# Mutating a minibinder against a DUF2493 protein

The target is a DUF2493 domain-containing protein from a Bacillota bacterium: MKVAVIGTRRVPDTIASHMLAYLPAGTTELVSGGAEGVDRAAEEIAASLSLPIRRFLPDYERYGRRAPLMRNLEIVQYADEVLAFWDGASRGTMHSIAECIRLGRPVRVIPLNVLYPSFPLPPPGNGSDAPPAASSHTSERLEHKSNERSKREN

The starting design was a 67-residue minibinder: QTQVIVELPFPKANGGLGPVISVVVEKDGDEEPTEEQIERALALIQKLIREAPKQKPSSERRTRRIR

In silico complex, binder last:
Amino acid sequence: MKVAVIGTRRVPDTIASHMLAYLPAGTTELVSGGAEGVDRAAEEIAASLSLPIRRFLPDYERYGRRAPLMRNLEIVQYADEVLAFWDGASRGTMHSIAECIRLGRPVRVIPLNVLYPSFPLPPPGNGSDAPPAASSHTSERLEHKSNERSKREN
Amino acid sequence: QTQVIVELPFPKANGGLGPVISVVVEKDGDEEPTEEQIERALALIQKLIREAPKQKPSSERRTRRIR
Repeated sequence: MKVAVIGTRRVPDTIASHMLAYLPAGTTELVSGGAEGVDRAAEEIAASLSLPIRRFLPDYERYGRRAPLMRNLEIVQYADEVLAFWDGASRGTMHSIAECIRLGRPVRVIPLNVLYPSFPLPPPGNGSDAPPAASSHTSERLEHKSNERSKREN
Repeated sequence: QTQVIVELPFPKANGGLGPVISVVVEKDGDEEPTEEQIERALALIQKLIREAPKQKPSSERRTRRIR
């Protein structure tokens, strides 16, 4: 079963242990958007479990500022099940959950405010208006993940 | 009649998985849920997340349905 892990870019470092606790038992492949936070933690647990991981990176050349949204939709279409860590406010995660509902993809939504009641989360209400830091192409964070397998995989 | 299920597991304070609230989106046959159903489901999920710190500890499992 291919399991996508989605969520916010800002989470405490302990998120990986919570992610392990909620990962479905039949997981044979992880799926990640290649961003920081939840996406990075998914890549870390894939390595520790020796699971294959598929990364979907934003295609800014094709989609411009919509690239992160389009990448998230591709993730939901590819995955068999989705595990979402959501603060109830992030618009990108909300749109991904909406797509899960639309396509009938099983999705588990883990409330970040319950996991981390004292951790300050970004203010709600900034929907898709929030300028994505992703408009700037500081992609070295995407490359920080070491020698990934050939980028021809699509 | 078919259903789309969104599970909201709420972590326990220590050790193990907490109670689960299921948001069930009901749909007719093979049709996709309507945009109105999706919007209502998301609003309910957001409300449940916002209210989770005030949730009674004895709740183990609940189901919320979106017609």

The site included a target strand running from Val107 to Pro111, a neighboring helix bearing Ile101 and Arg102, and the aromatic residues Tyr22 and Trp86. At the start, the binder's first strand paired with the target strand through the backbone of Glu7. The binder's helix laid Ile38 and Leu42 against the target helix, and Ile45 and Ile49 against Trp86.

All structures and outcomes here were computed, and none was measured in an assay. Each mutant was built on and compared with the reference, meaning the best design up to that point.

## 1. V4K, I38L and R50T

With V4K, I38L and R50T, predicted binding fell sharply. Val4, in the first strand, had rested against target Ile101 and Gly104, whereas lysine found no stable partner. In the helix, Leu38 kept target Ala98 and Ile101 but lost Arg102, and position 50 only grazed the target with either side chain. The binder shifted, and Glu7 lost its backbone bond to target Val107. A charge may have suited the nonpolar patch poorly, but the mutations were not separated.

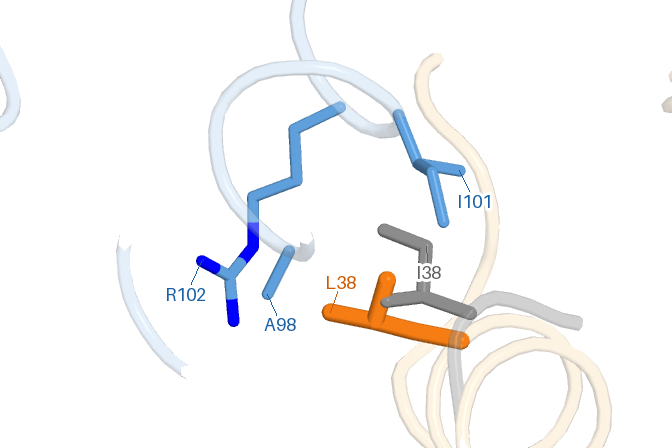
I38L beside target Ala98, Ile101 and Arg102, with the old side chain gray, the new one orange and target residues blue. Only one of the repeated predictions is pictured each time, with dashes for its possible hydrogen bonds; the text goes by what most predictions agree on, which may be fewer bonds.

## 2. V6Y

V6Y probably made little difference to binding. Val6 had touched target Ile101 and Val107, while the bulkier tyrosine made no lasting contact. The binder moved, and Glu7 lost its bond to target Val107 and its salt bridge to Arg108. New contacts from binder residues 17 to 19 with target Ala21, Tyr22 and Val114 may have compensated.

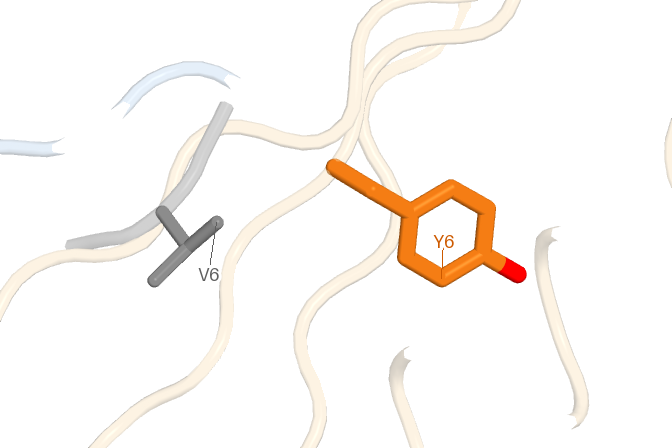
V6Y, with the old binder laid onto the new pose and no target residue close enough to draw.

## 3. E7D and A52L

The predicted outcome for E7D with A52L was a wash. The shorter Asp7 preserved the salt bridge to target Arg108 and the backbone bond to Val109, but traded the bond to Val107 for contact with Tyr22 and Ile110. In the helix, Leu52 reached target Val114, which alanine had only brushed. Binder Phe10 and Pro11 each lost some contact, so gains and losses plausibly canceled.

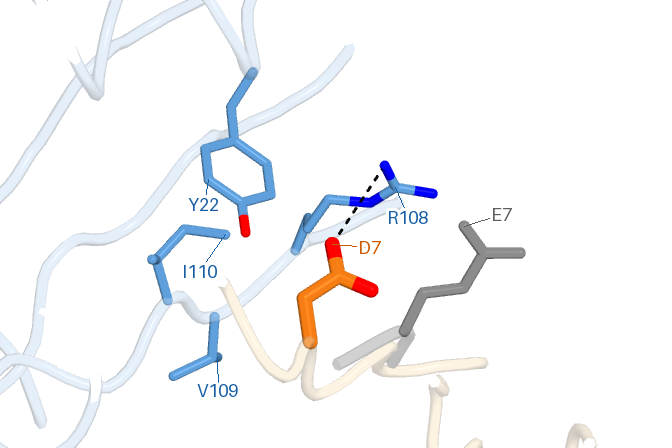
E7D with target Tyr22, Arg108, Val109 and Ile110, the old binder laid onto the new pose.

## 4. L17I and E35V

With L17I and E35V applied, binding was expected to stay about the same. Loop residue Ile17 met target Tyr22, where leucine had lacked a regular partner. Valine at helix position 35 removed the salt bridge to target Arg102, but binder Glu32 formed one instead, perhaps covering the loss.

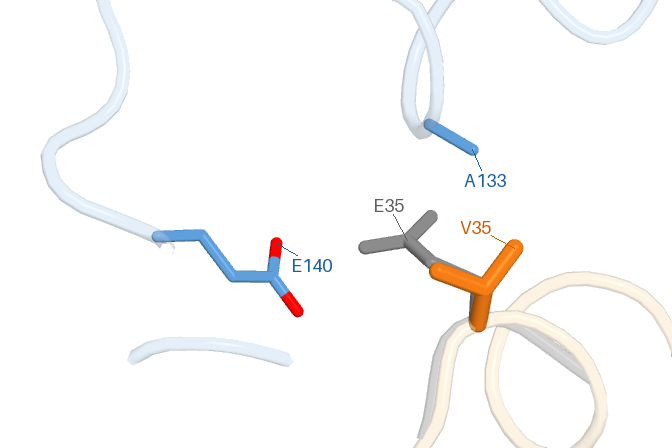
E35V with target Ala133 and Glu140, the old binder laid onto the new pose.

## 5. E35Q

Computed for E35Q: essentially unaltered binding. Glutamine kept glutamate's size but dropped its charge, and the salt bridge to target Arg102 disappeared. Binder Glu32 again touched that arginine, this time without a salt bridge. Together with the previous mutant, this suggested that the charge at position 35 was dispensable.

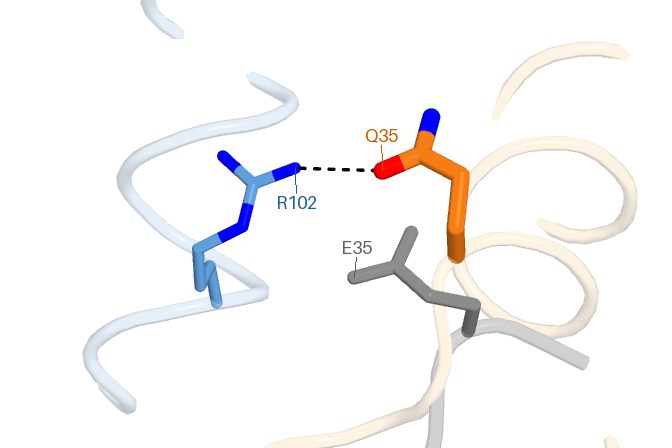
E35Q beside target Arg102.

## 6. P11E and N14L

P11E with N14L was a predicted gain for binding, and this mutant became the reference. Loop residue Pro11 had nestled among target Tyr22, Ile110, Val114 and Leu115. Glutamate abandoned that patch, while Leu14, replacing an unengaged asparagine, only skimmed target Arg108.

The larger change was in the pose. The first strand lost contacts at Val6 and Glu7, and the second strand took its place: Ile21 formed a backbone bond with target Val109, and Val20 settled against Tyr22 and Arg108. A charge in place of proline may have disfavored the old arrangement, though neither mutation was tried alone.

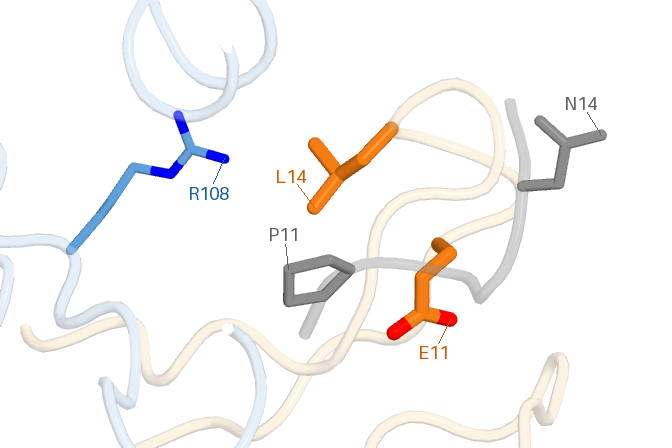
P11E and N14L with target Arg108, the old binder laid onto the new pose.

## 7. L17F, V23I and A52S

For L17F, V23I and A52S, predicted binding moved neither up nor down appreciably. Val23, in the second strand, now lay against target Ile101 and Val107 and bonded to the Val107 backbone. Isoleucine, also β-branched and only slightly larger, preserved all of this. Phe17 largely gave up leucine's contacts with target Ala21 and Tyr22, and Ser52 loosened alanine's contact with Pro111. Binder Pro53 exchanged target Asn113 and Val114 for Leu121.

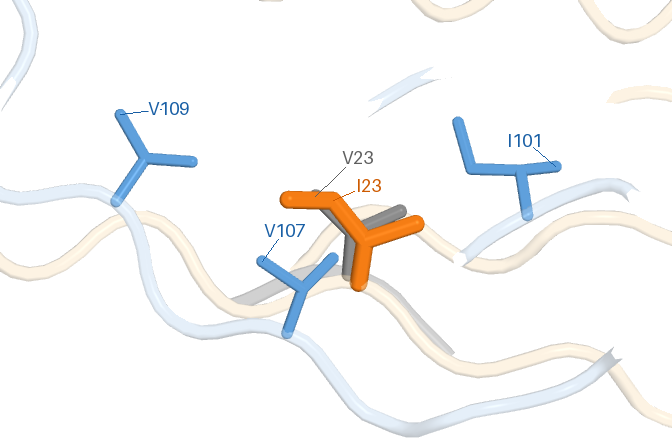
V23I beside target Ile101, Val107 and Val109.

## 8. V23W

V23W was predicted to impair binding severely. Tryptophan touched more of the target than valine had, adding Ile97, Cys100 and Val109, but the backbone bond to Val107 was gone. Binder Val24 also lost target Pro106, and Pro33 and Ile38 lost Ile101. The ring was probably too large for the space between the target's strand and helix, and wedged the surrounding interface apart.

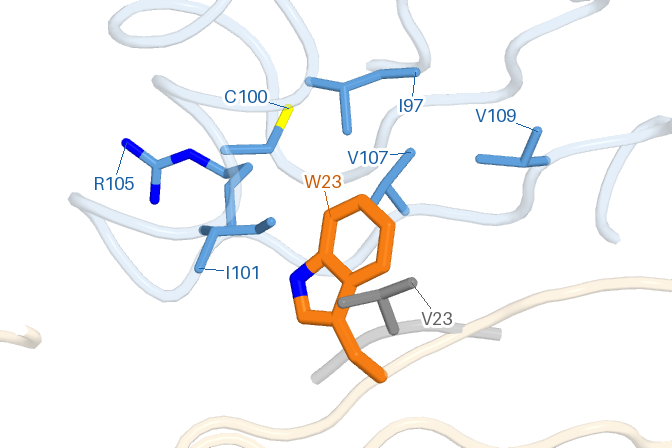
V23W among target Ile97, Cys100, Ile101, Arg105, Val107 and Val109.

## 9. E39L, R50F and A52M

Against the reference, the computed result for E39L, R50F and A52M was a draw. Of these helix positions, 39 had no consistent contact before or after. Phe50 traded arginine's contacts with target Pro122 and Pro124 for Gly88, while the longer Met52 kept Pro111 and added Val114. The pose shifted, and the extra hydrophobic bulk brought no evident benefit.

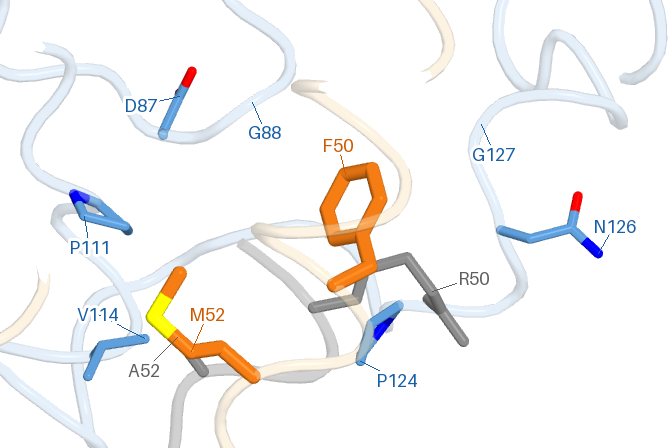
R50F and A52M with target residues including Gly88, Pro111, Val114 and Pro124.

## 10. L17K, V24Y and Q46K

When L17K, V24Y and Q46K were applied, predicted binding strengthened, making this the new reference. Lys17 touched target Ala21 and Tyr22 as leucine had, and Tyr24 kept valine's contact with Pro106. In the helix, Lys46 stayed against target Trp86 but lost glutamine's hydrogen bond to the Gly88 backbone. Its positive charge may have suited nearby target Asp129, but the contacts did not explain the gain or single out a mutation.

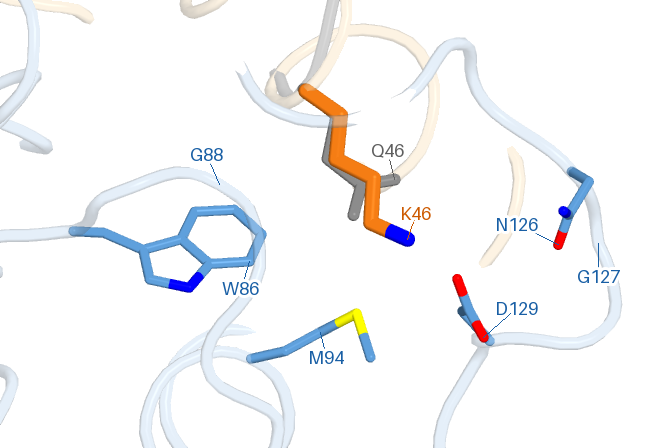
Q46K with target residues including Trp86, Gly88, Met94 and Asp129.

## 11. Y24P, E39K and I49L

Computed for Y24P, E39K and I49L: much weaker binding. Pro24 lost target Pro106, and Lys39 lost the contact glutamate had by then made with Ala130. Leu49 kept target Trp86, Pro111 and the backbone bond to Asn113, but exchanged Gly88 and Pro122 for Val109.

The pose changed, with binder Val20 leaving target Tyr22 and Arg108 and the first strand pairing with Val107. Proline lacks a backbone NH and fits strands poorly, making Y24P a plausible but unisolated cause.

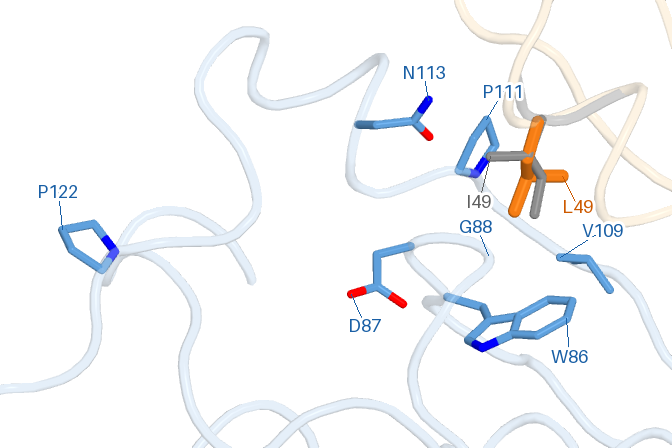
I49L with target residues including Trp86, Gly88, Val109, Pro111 and Asn113.

## 12. P9F

P9F was a gain for modelled binding and was carried forward into the reference. Pro9, in the first strand, no longer had a steady target partner, and phenylalanine only grazed target Arg108. Binder Ala52 also picked up contact with target Pro111. These small changes hardly explained the gain. Replacing proline may instead have helped the binder's own strand hold its shape.

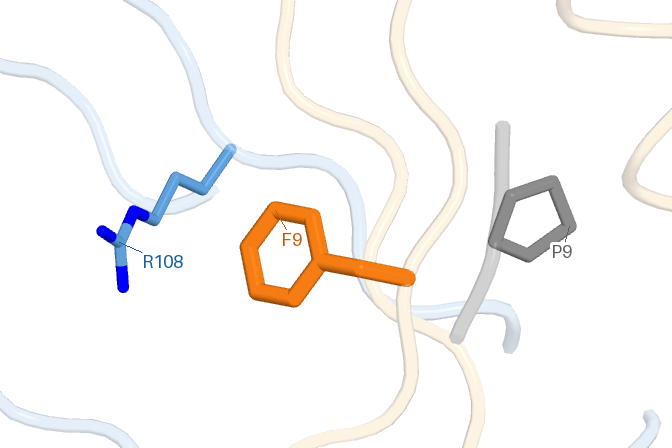
P9F near target Arg108.

## 13. K17R, Y24I and P33K

K17R, Y24I and P33K sent predicted binding steeply downward. Arg17 engaged target Ala21 and Tyr22, where lysine had by then only brushed Tyr22. In another loop, Lys33 kept proline's contact with target Ile101 and added a hydrogen bond to the Arg102 backbone.

However, Ile24 lost target Pro106, the pose shifted, and binder Ala52 and Pro53 left Pro111, Asn113 and Val114. Losing the tyrosine or the loop-stiffening proline could have unsettled the fit.

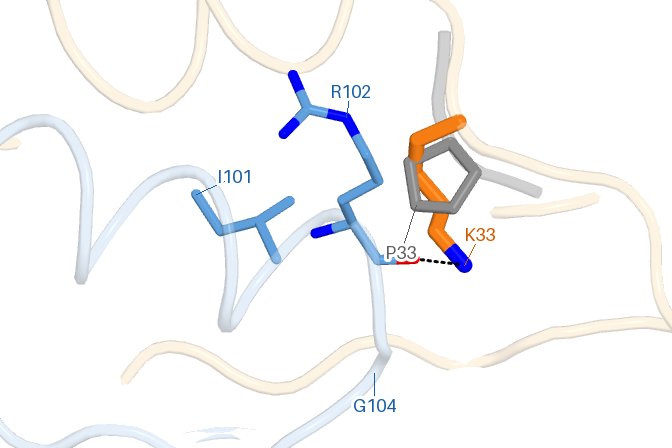
P33K with target Ile101, Arg102 and Gly104, the old binder laid onto the new pose.

## 14. V23I and E39Y

V23I with E39Y probably left binding much as it was. Isoleucine again reproduced valine's contacts with target Ile101 and Val107, including the backbone bond. Tyr39 touched target Pro131 instead of Ala130, apparently an even trade along that loop.

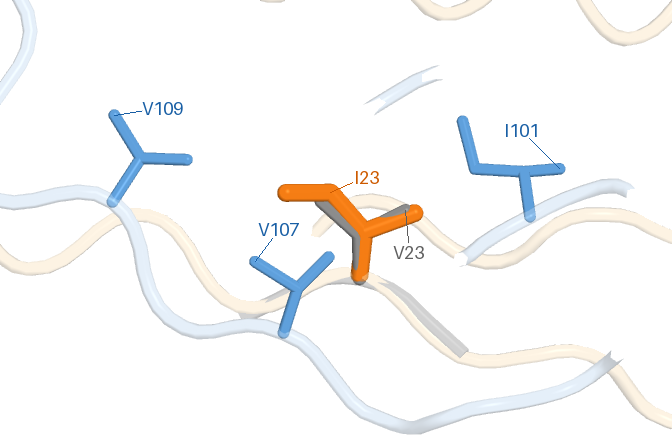
V23I with target Ile101, Val107 and Val109, the old binder laid onto the new pose.

## 15. V23I and A52K

The predicted outcome for V23I with A52K was a loss. Ile23 preserved valine's contacts once more. Lys52 touched target Asn113 instead of Pro111, and its neighbor Pro53 lost Asn113 and Val114. Since earlier mutants had tolerated Ile23, and also leucine, serine or methionine at 52, lysine's charge near this largely nonpolar patch was the likelier cause.

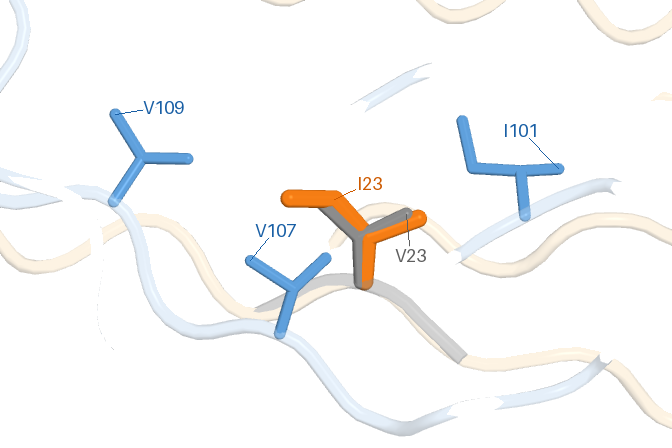
V23I next to target Ile101, Val107 and Val109.

## 16. K17V, S22R and V23Y

With K17V, S22R and V23Y applied, binding was expected to weaken greatly. Positions 17 and 22 touched the target only lightly before and after. Tyr23 hydrogen-bonded to the backbones of target Cys100 and Arg105, but lost the strand pairing with Val107. The binder shifted, and its Val4 and Val25 both left target Ile101. Although it was not isolated here, tyrosine echoed tryptophan, suggesting again that position 23 had no room for a large ring.

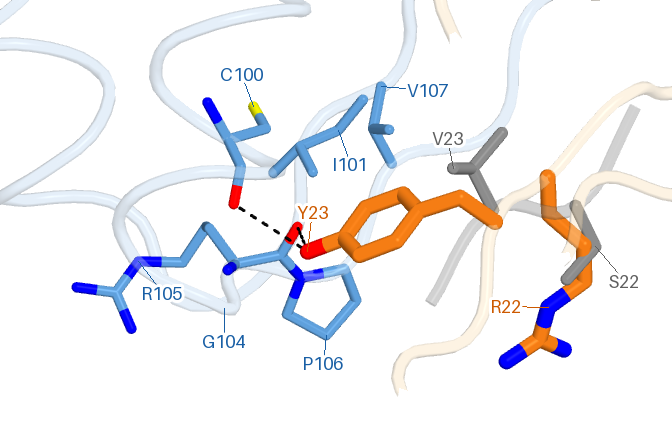
V23Y and S22R with target Cys100, Ile101 and Gly104 through Val107, the old binder laid onto the new pose.

## What the predictions favor

The best design was mutant 12, combining P9F, P11E, N14L, L17K, V24Y and Q46K: QTQVIVELFFEKALGGKGPVISVYVEKDGDEEPTEEQIERALALIKKLIREAPKQKPSSERRTRRIR

Its predicted binding was far better than that of the starting design, and its interface was modelled with confidence.

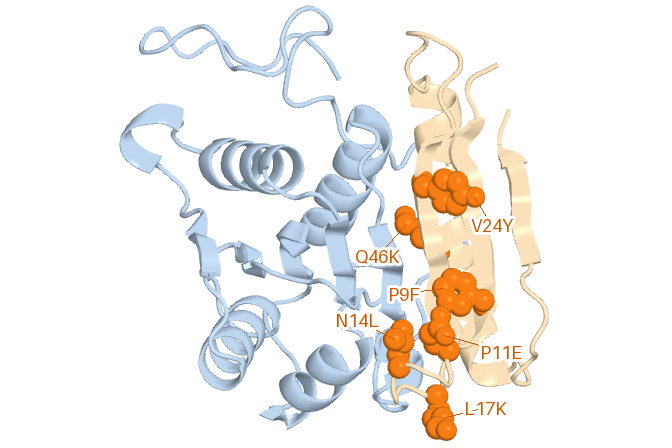
The final complex, with the target pale blue, the binder pale orange and side chains that differ from the start as orange spheres.

The predictions favored a binder strand paired with the target's, with Ile21 and Val23 bonded to the backbones of target Val109 and Val107. Position 23 suited a compact, branched side chain, valine or isoleucine. Nearby, nonpolar Val20 covered target Tyr22, Arg108 and Ile110, and Tyr24 lay against Pro106.

The rest of the interface was mostly hydrophobic. Binder Val4, Val25, Pro33 and Ile38 surrounded target Ile101, Leu42 met Met94 and Ile97, and Ile45 and Ile49 covered Trp86. Binder Lys46 formed a salt bridge with target Asp129, though its contribution was never isolated. Positions 35 and 39 appeared permissive, and 52 accepted several uncharged side chains.

The clearest thing to avoid was a large aromatic at position 23. With less certainty, the predictions also disfavored proline at 24, lysine at 4 or 52, and changes that pulled position 24 away from target Pro106. Extra side-chain contacts at position 23 did not make up for losing the backbone pairing.